User: The target is an EthD domain-containing protein from Stachybotrys.

Target sequence: MAFSSTVLYPKNKESTFDMEYYLNTHMPLVHEVWGPSGMQGWQVIKYDANVGVPFSVAAILTWKDEASYEAGRSSPRTPEIFADIPKFSNETPLFLSGAMFTSK

Starting minibinder: SERMRRLEREIYRLARRLAREHGVDEEEQRREIAIDIKGAKYYALYFPGEREYKYARDFLVRKAKEIAREIKERERQ

Predicted structure:
Amino acid sequence: MAFSSTVLYPKNKESTFDMEYYLNTHMPLVHEVWGPSGMQGWQVIKYDANVGVPFSVAAILTWKDEASYEAGRSSPRTPEIFADIPKFSNETPLFLSGAMFTSK
Amino acid sequence: SERMRRLEREIYRLARRLAREHGVDEEEQRREIAIDIKGAKYYALYFPGEREYKYARDFLVRKAKEIAREIKERERQ
């Protein structure tokens, strides 16, 4: 069963997010570190500016299965990914994961 | 966590020692490693465990050493 992880970056008046760094530096690092463990792809979404939505950016990662996700999170290089976050965001991200029950 | 707070103090002490050993500005060293410490706290928040703590510590030790060398190299140029 395919598995998904999602990172949500909060939006507040003082939030900053460097999309160019994210796409050109951070996501290539994520792919380098987690690709070998079975991370198959990712999507980056910039949400509409809306007062009622408390997040500005999401990354949705697709994994071959839960075991692949567990291998990725268990990599000794995973701290590199998380330590890179303050270089493009001044917010504490929310990290979610779960099985993909269906898709079309 | 209490364990992560102790690690943070340990890494700041290490960074100060490395800055002195390399003859570089201690405050610059502290500012740069603080970025990596902040990210390591995110890691520990979502992946708690003894193995993960060891990975975070090993990473921060490597970064502290790297930062001291990088600051020294910038001063030579």
């Amino acid at each position: 069963m395919a598995f998904s992880s999602t990172v949500l970056y909060p939006k507040n008046k003082e939030s900053t997010f460097d999309m160019e760094y994210y796409l050109n530096t951070h996501m290539p690092l994520v792919h380098e570190v987690w690709g070998p463990s079975g991370m198959q792809g990712w999507q980056v979404i910039k949400y509409d500016a809306n007062v009622g939505v408390p997040f500005s950016v999401a990354a949705i990662l697709t994994w071959k299965d839960e075991a692949s996700y567990e291998a990725g999170r268990s990599s000794p290089r995973t701290p590199e990914i998380f330590a890179d976050i303050p270089k493009f965001s001044n917010e504490t991200p929310l990290f979610l994961s779960g099985a993909m029950f269906t898709s079309k | 966590s209490e364990r992560m707070r102790r690690l943070e103090r340990e890494i700041y002490r290490l960074a100060r020692r490395l800055a002195r050993e390399h003859g570089v500005d201690e405050e610059e060293q502290r500012r740069e490693i603080a970025i990596d410490i902040k990210g390591a706290k995110y890691y520990a928040l979502y992946f708690p465990g003894e193995r993960e703590y060891k990975y975070a510590r090993d990473f921060l030790v490597r970064k502290a050493k790297e930062i001291a060398r990088e600051i020294k190299e910038r001063e030579r140029q």

Model: All structures and binding changes here are computed predictions, unconfirmed by measurement.

User: What does the binder swap F59V do in the first round?

Model: It brings a large predicted loss. Phe59, on binder helix 3, covers the target's Pro79, Glu80 and Ala83. The smaller valine no longer reaches Ala83, probably leaving a gap that no neighbour fills.

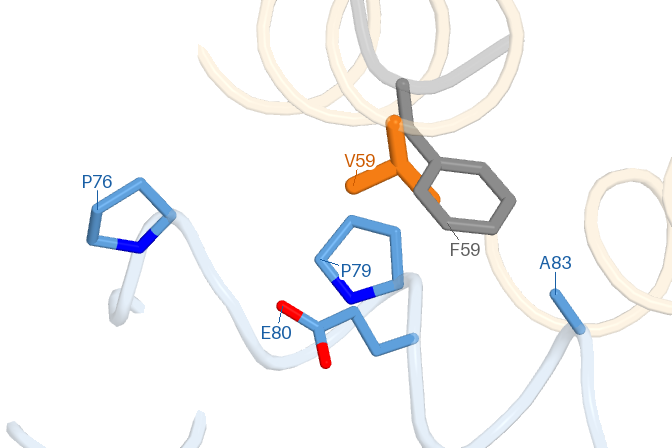
F59V, with the old side chain gray, the new one orange, and target residues including Pro79, Glu80 and Ala83 blue. These views use one predicted model apiece and draw its polar contacts as dashes; the text goes by what most predictions agree on, which may be fewer bonds.

User: What about K38H, Y43E and F59H together?

Model: That design is expected to be a much weaker binder. In the baseline, binder Lys38 meets target Pro86, while binder Tyr43 and Phe59 share the target helix around Pro79. The variant cannot be placed reliably, and no single swap can be blamed.

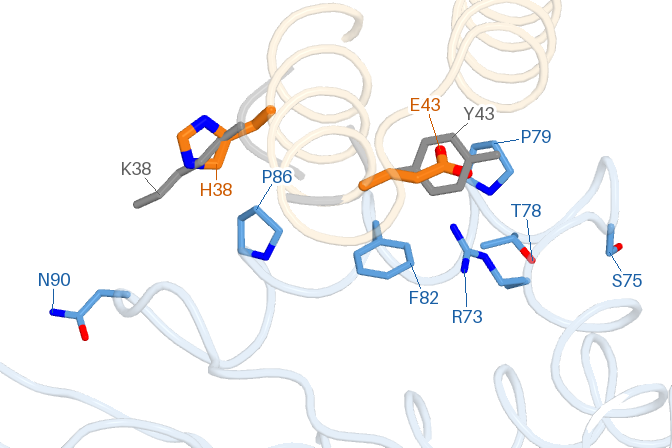
Y43E and K38H beside target Thr78, Pro79, Phe82 and Pro86.

User: And Y43D alone?

Model: It is predicted to be severely damaging. Binder Tyr43 lies against the target's Thr78, Pro79 and Phe82, and with aspartate no dependable binding arrangement emerges. A short, charged side chain probably suits this largely nonpolar patch poorly.

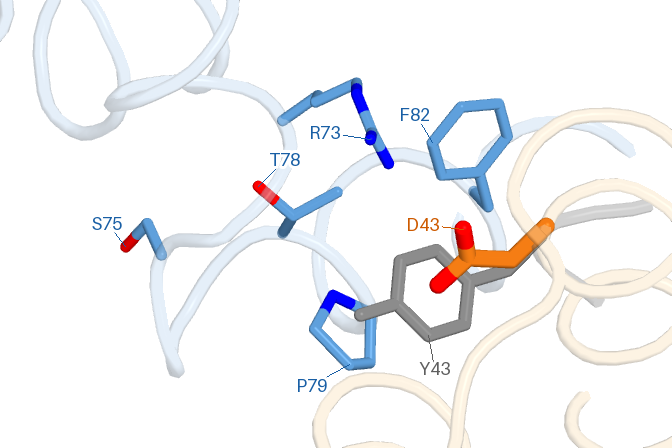
Y43D beside target Thr78, Pro79 and Phe82.

User: How does L45R fare?

Model: It is inferior by the score. Binder Leu45 has no lasting target contact, and arginine only grazes target Thr92. The neighbouring binder Tyr46 loses target Leu94, so the cost may be indirect.

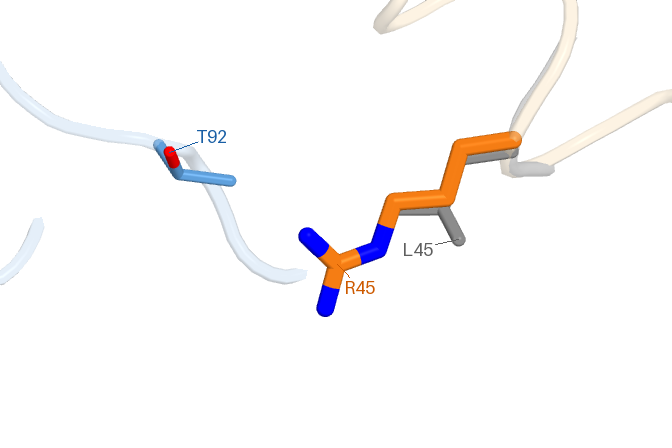
L45R near target Thr92.

User: What happens with Y42D?

Model: The result is a predicted loss. Tyr42, on binder helix 2, nestles among the target's Ile85, Pro86, Thr92 and Pro93 and hydrogen-bonds to its Glu91 backbone. Aspartate merely brushes target Phe82 and Thr92, suggesting that the ring's broad surface matters.

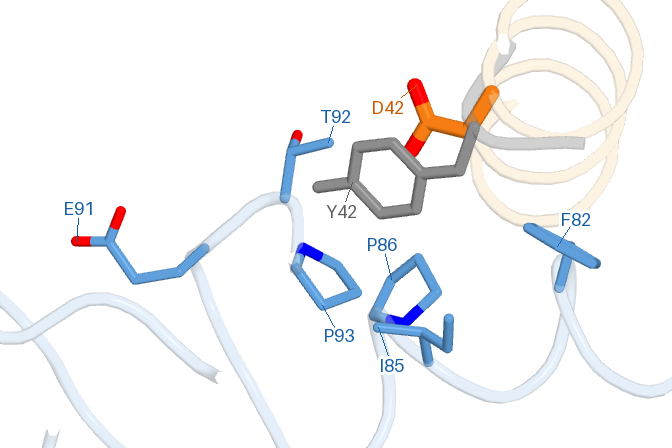
Y42D among target Ile85, Pro86, Thr92 and Pro93.

User: And A40W, Y43W and Y55I?

Model: Together they are far inferior by the score. On the binder, Trp40 loses alanine's light touch on target Ala83, Trp43 keeps tyrosine's partners, and Ile55 trades target Ser75 for Pro79. Binder Phe47 loses target Thr78 and Phe95, perhaps because the added bulk shifts the fit.

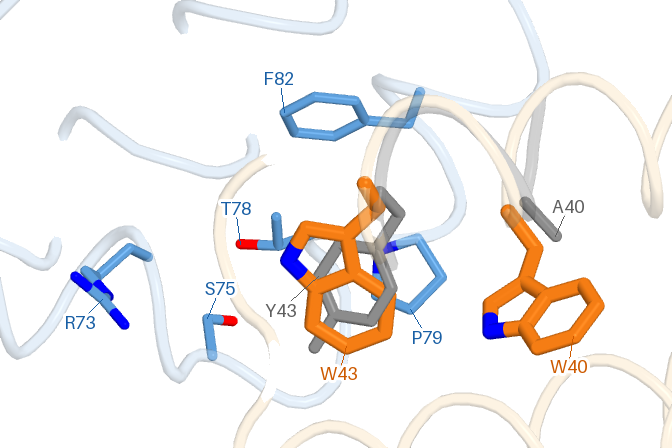
Y43W and A40W near target Thr78, Pro79 and Phe82.

User: What comes of I35F, Y43Q and F59N?

Model: A large predicted loss. Binder Phe35 meets target Pro86 more fully than isoleucine does, but binder Gln43 and Asn59 give up target Thr78, Glu80 and Ala83 between them. Smaller polar amides probably cover this helix less well than aromatic rings.

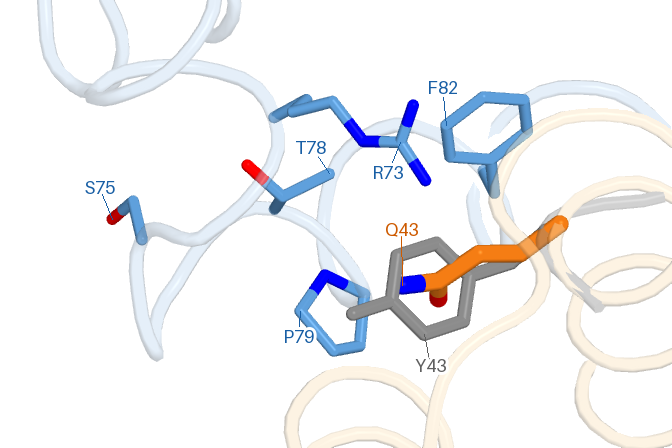
Y43Q beside target Thr78, Pro79 and Phe82.

User: What does Y42N do?

Model: It is predicted to be very damaging. Like aspartate, asparagine gives up tyrosine's contacts and only skims target Phe82 and Thr92. Since a neutral replacement also suffers, the missing ring is a likelier cause than charge. The contacts do not clearly explain why asparagine fares worse.

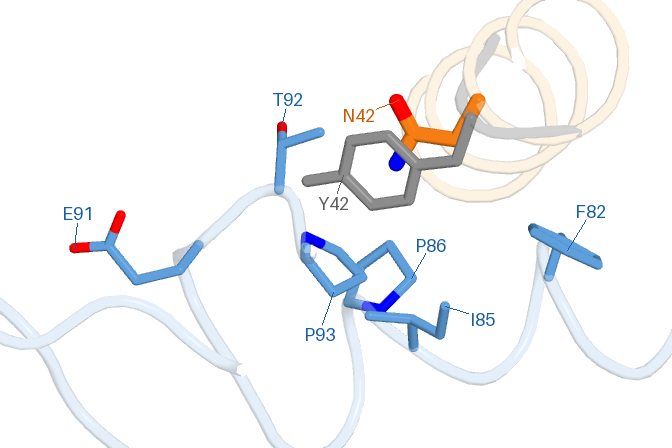
Y42N among target Phe82, Ile85, Pro86 and Thr92.

User: How about Y55H?

Model: It is predicted to be tolerated, with little change, so the starting design remains the baseline. Binder Tyr55 rests on the target's Ser75 and Pro76. Histidine keeps Pro76, reaches target Pro79 and hydrogen-bonds to the target's Ser74 backbone. Binder Glu52 gains a salt bridge to target Arg73, while binder Arg51 loses its bond to Ser74, so the changes may cancel.

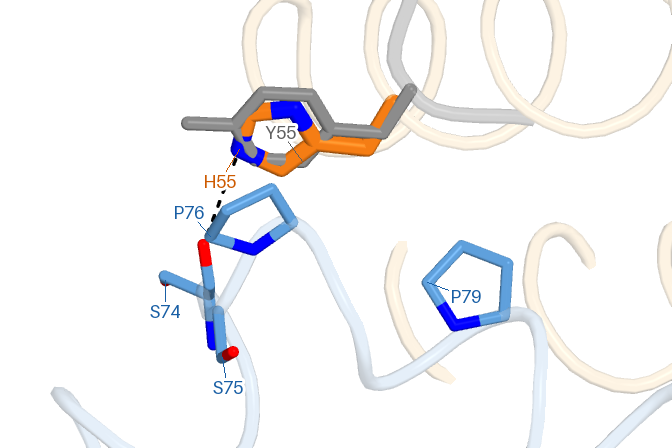
Y55H beside target Ser74, Ser75, Pro76 and Pro79.

User: And Y55D?

Model: This is a predicted gain, and it becomes the baseline. Aspartate retains only target Pro76, and binder Glu52 pairs with target Arg73. Extra negative charge may suit the region near that arginine. However, the same bridge forms with histidine without benefit, so the contacts explain the gain incompletely.

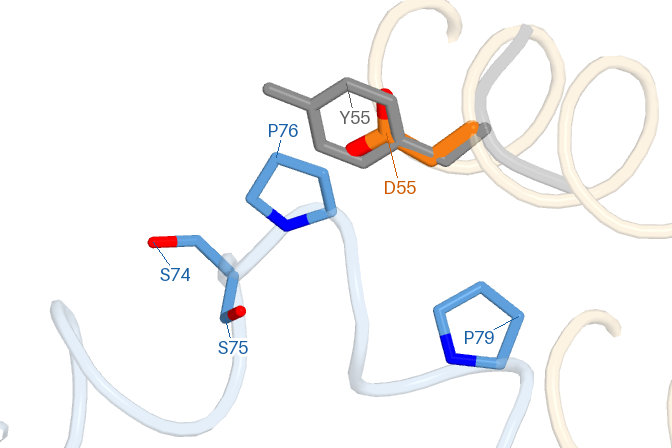
Y55D beside target Ser74, Ser75 and Pro76.

User: What does L45A do on that baseline?

Model: It is about level by the score and is not kept. Binder Leu45 now brushes target Thr92, and alanine loses that marginal contact at no apparent cost.

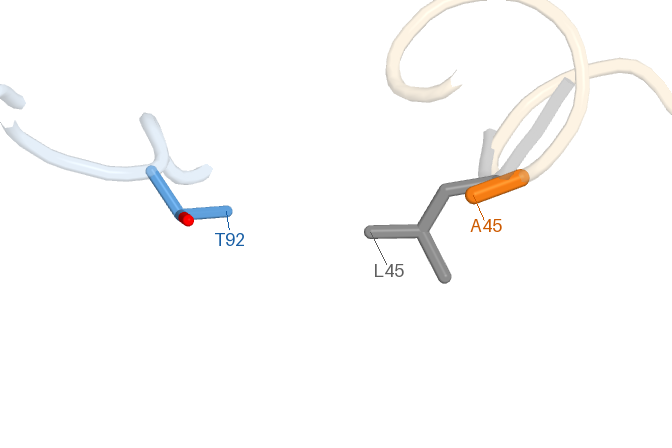
L45A near target Thr92.

User: What about K38Q, Y42D and D55F?

Model: The variant is expected to be a much weaker binder. Binder Phe55 regains target Ser75, but binder Gln38 loses target Pro86, and binder Asp42 abandons the patch that tyrosine covers. Y42D is already unfavorable alone, so it probably contributes.

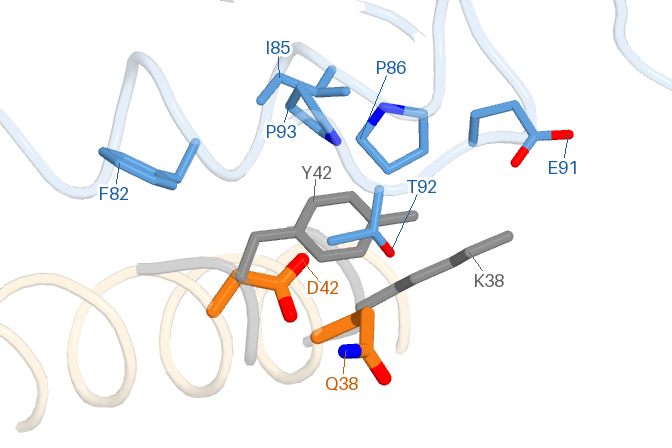
Y42D and K38Q near target Phe82, Ile85, Pro86 and Pro93.

User: And a round with I35G, Y42W and F59V?

Model: It gives a large predicted loss. In the baseline, these binder positions touch target Lys87, the Pro86 patch and the Pro79 patch, respectively. The variant's placement is too uncertain to compare contacts. Glycine may destabilize the binder's helix, and tryptophan may not fit.

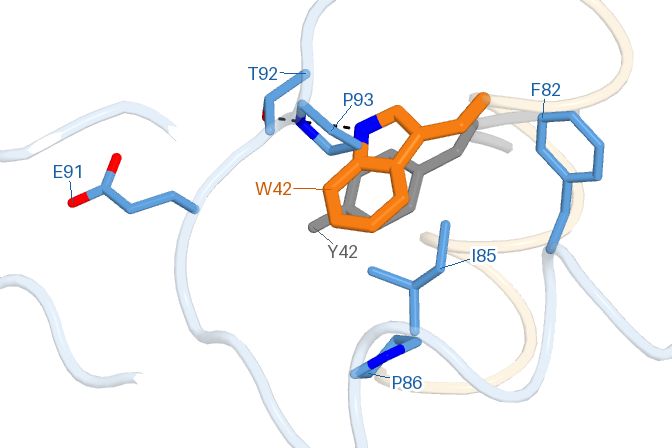
Y42W among target Ile85, Pro86, Thr92 and Pro93.

User: How does Y46I fare?

Model: It is far inferior by the score. Binder Tyr46 lies along the target strand at Leu94 and Phe95 and hydrogen-bonds to the target's Pro93 backbone. Isoleucine touches target Phe82 and Phe95 but loses Leu94 and the bond. Hydrophobicity alone seems insufficient without tyrosine's reach and hydroxyl.

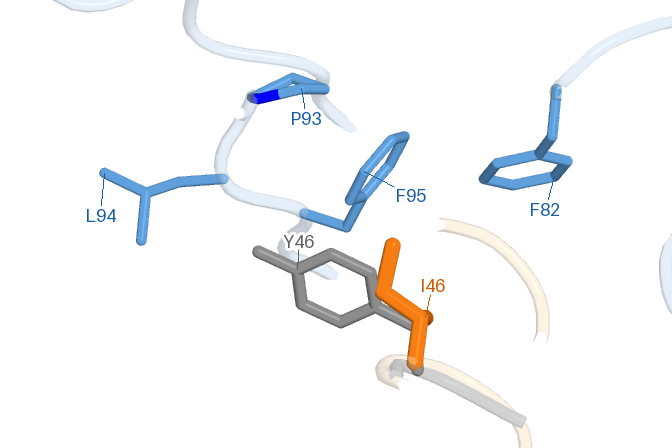
Y46I beside target Phe82, Pro93, Leu94 and Phe95.

User: What happens with K38N, F47A and E52L?

Model: The combination is predicted to be highly damaging. It replaces the binder's lysine on target Pro86, its ring against target Arg73 and Phe82, and its glutamate paired with Arg73. No trustworthy complex results, though removing both of those Arg73 partners plausibly matters.

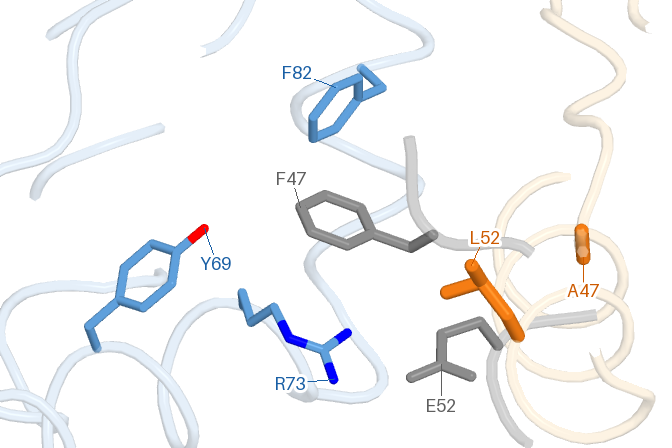
F47A and E52L, laid onto the earlier design's pose, near target Tyr69, Arg73 and Phe82.

User: What about I35T, A40I and F59V?

Model: This design is expected to be a stronger binder, and all three swaps join the baseline. Binder Thr35 keeps target Lys87 and adds Pro86. Binder Val59 again loses target Ala83, but binder Ile40 now covers both Ala83, which alanine only grazes, and target Pro79. Binder Arg62 also gains a salt bridge to target Glu80. Isoleucine may fill the space valine leaves, which would explain the contrast with F59V alone, but no variant isolates that effect.

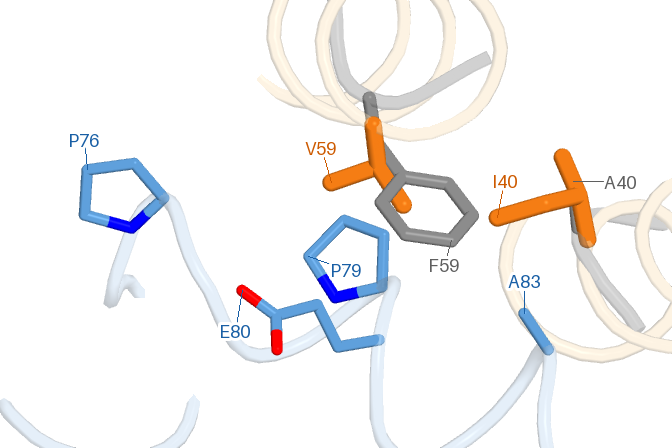
F59V and A40I beside target Pro79, Glu80 and Ala83.

User: And G39L, Y42H and F47Y?

Model: They bring a large predicted loss. Binder Gly39 sits close to target Phe82, Ala83 and Pro86, where leucine may lack room. The other swaps alter the rings facing target Ile85 and Arg73. Without a reliable model of the complex, the cause stays uncertain.

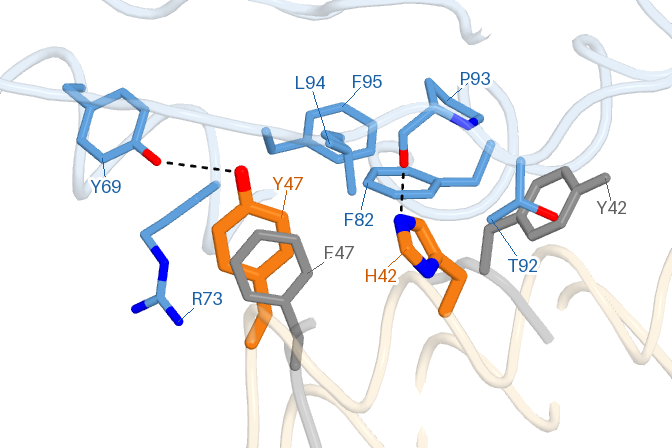
Y42H and F47Y near target Arg73, Phe82, Thr92 and Pro93.

User: What do Y46L, R51F and R62K do?

Model: They leave the design far inferior by the score. Binder Leu46 still touches target Phe95 but loses Leu94 and tyrosine's hydrogen bonds to the target backbone at Pro93 and Phe95. Binder Phe51 loses a faint contact with target Ser74, and binder Lys62 drops the bridge to target Glu80. The echo of Y46I suggests that losing tyrosine contributes.

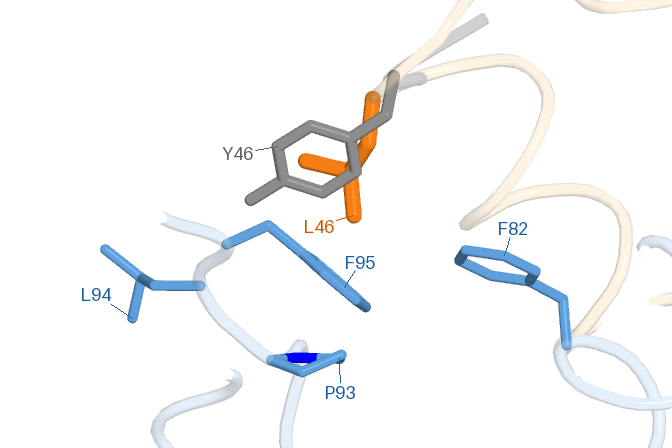
Y46L beside target Pro93, Leu94 and Phe95.

User: Which design is best overall?

Model: The one carrying I35T, A40I, Y55D and F59V, which is expected to be a much stronger binder than the start and has a confidently modelled interface.

Its sequence: SERMRRLEREIYRLARRLAREHGVDEEEQRREIATDIKGIKYYALYFPGEREYKDARDVLVRKAKEIAREIKERERQ

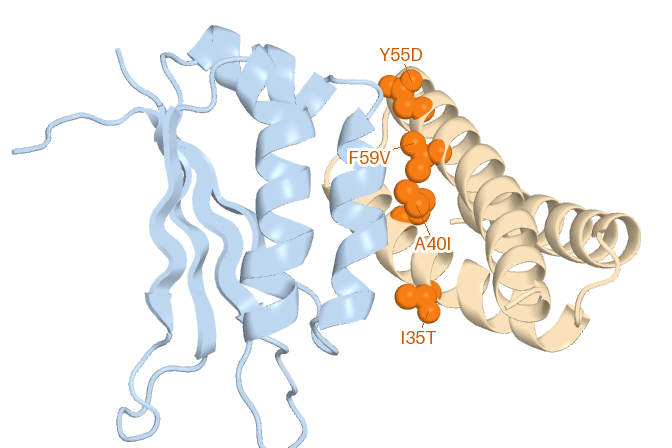
The final complex, with the target pale blue, the binder pale orange and side chains that differ from the start as orange spheres.

User: What does this target want from a binder?

Model: The predictions favor an aromatic core on the binder: Tyr42 against target Ile85, Pro86, Thr92 and Pro93, Tyr43 against target Thr78, Pro79 and Phe82, and Tyr46 along target Leu94 and Phe95, bonding to the backbone. Binder Phe47 extends this to target Arg73, though it is never changed alone.

Around that core, they favor aspartate at binder position 55 and the binder's Thr35, Ile40 and Val59 as a set, with its Arg62 reaching target Glu80. They disfavor small polar residues at binder positions 42 and 43, aliphatic ones at 46, arginine at 45, possibly bulk at 39, and shrinking 59 without a neighbour to cover target Ala83.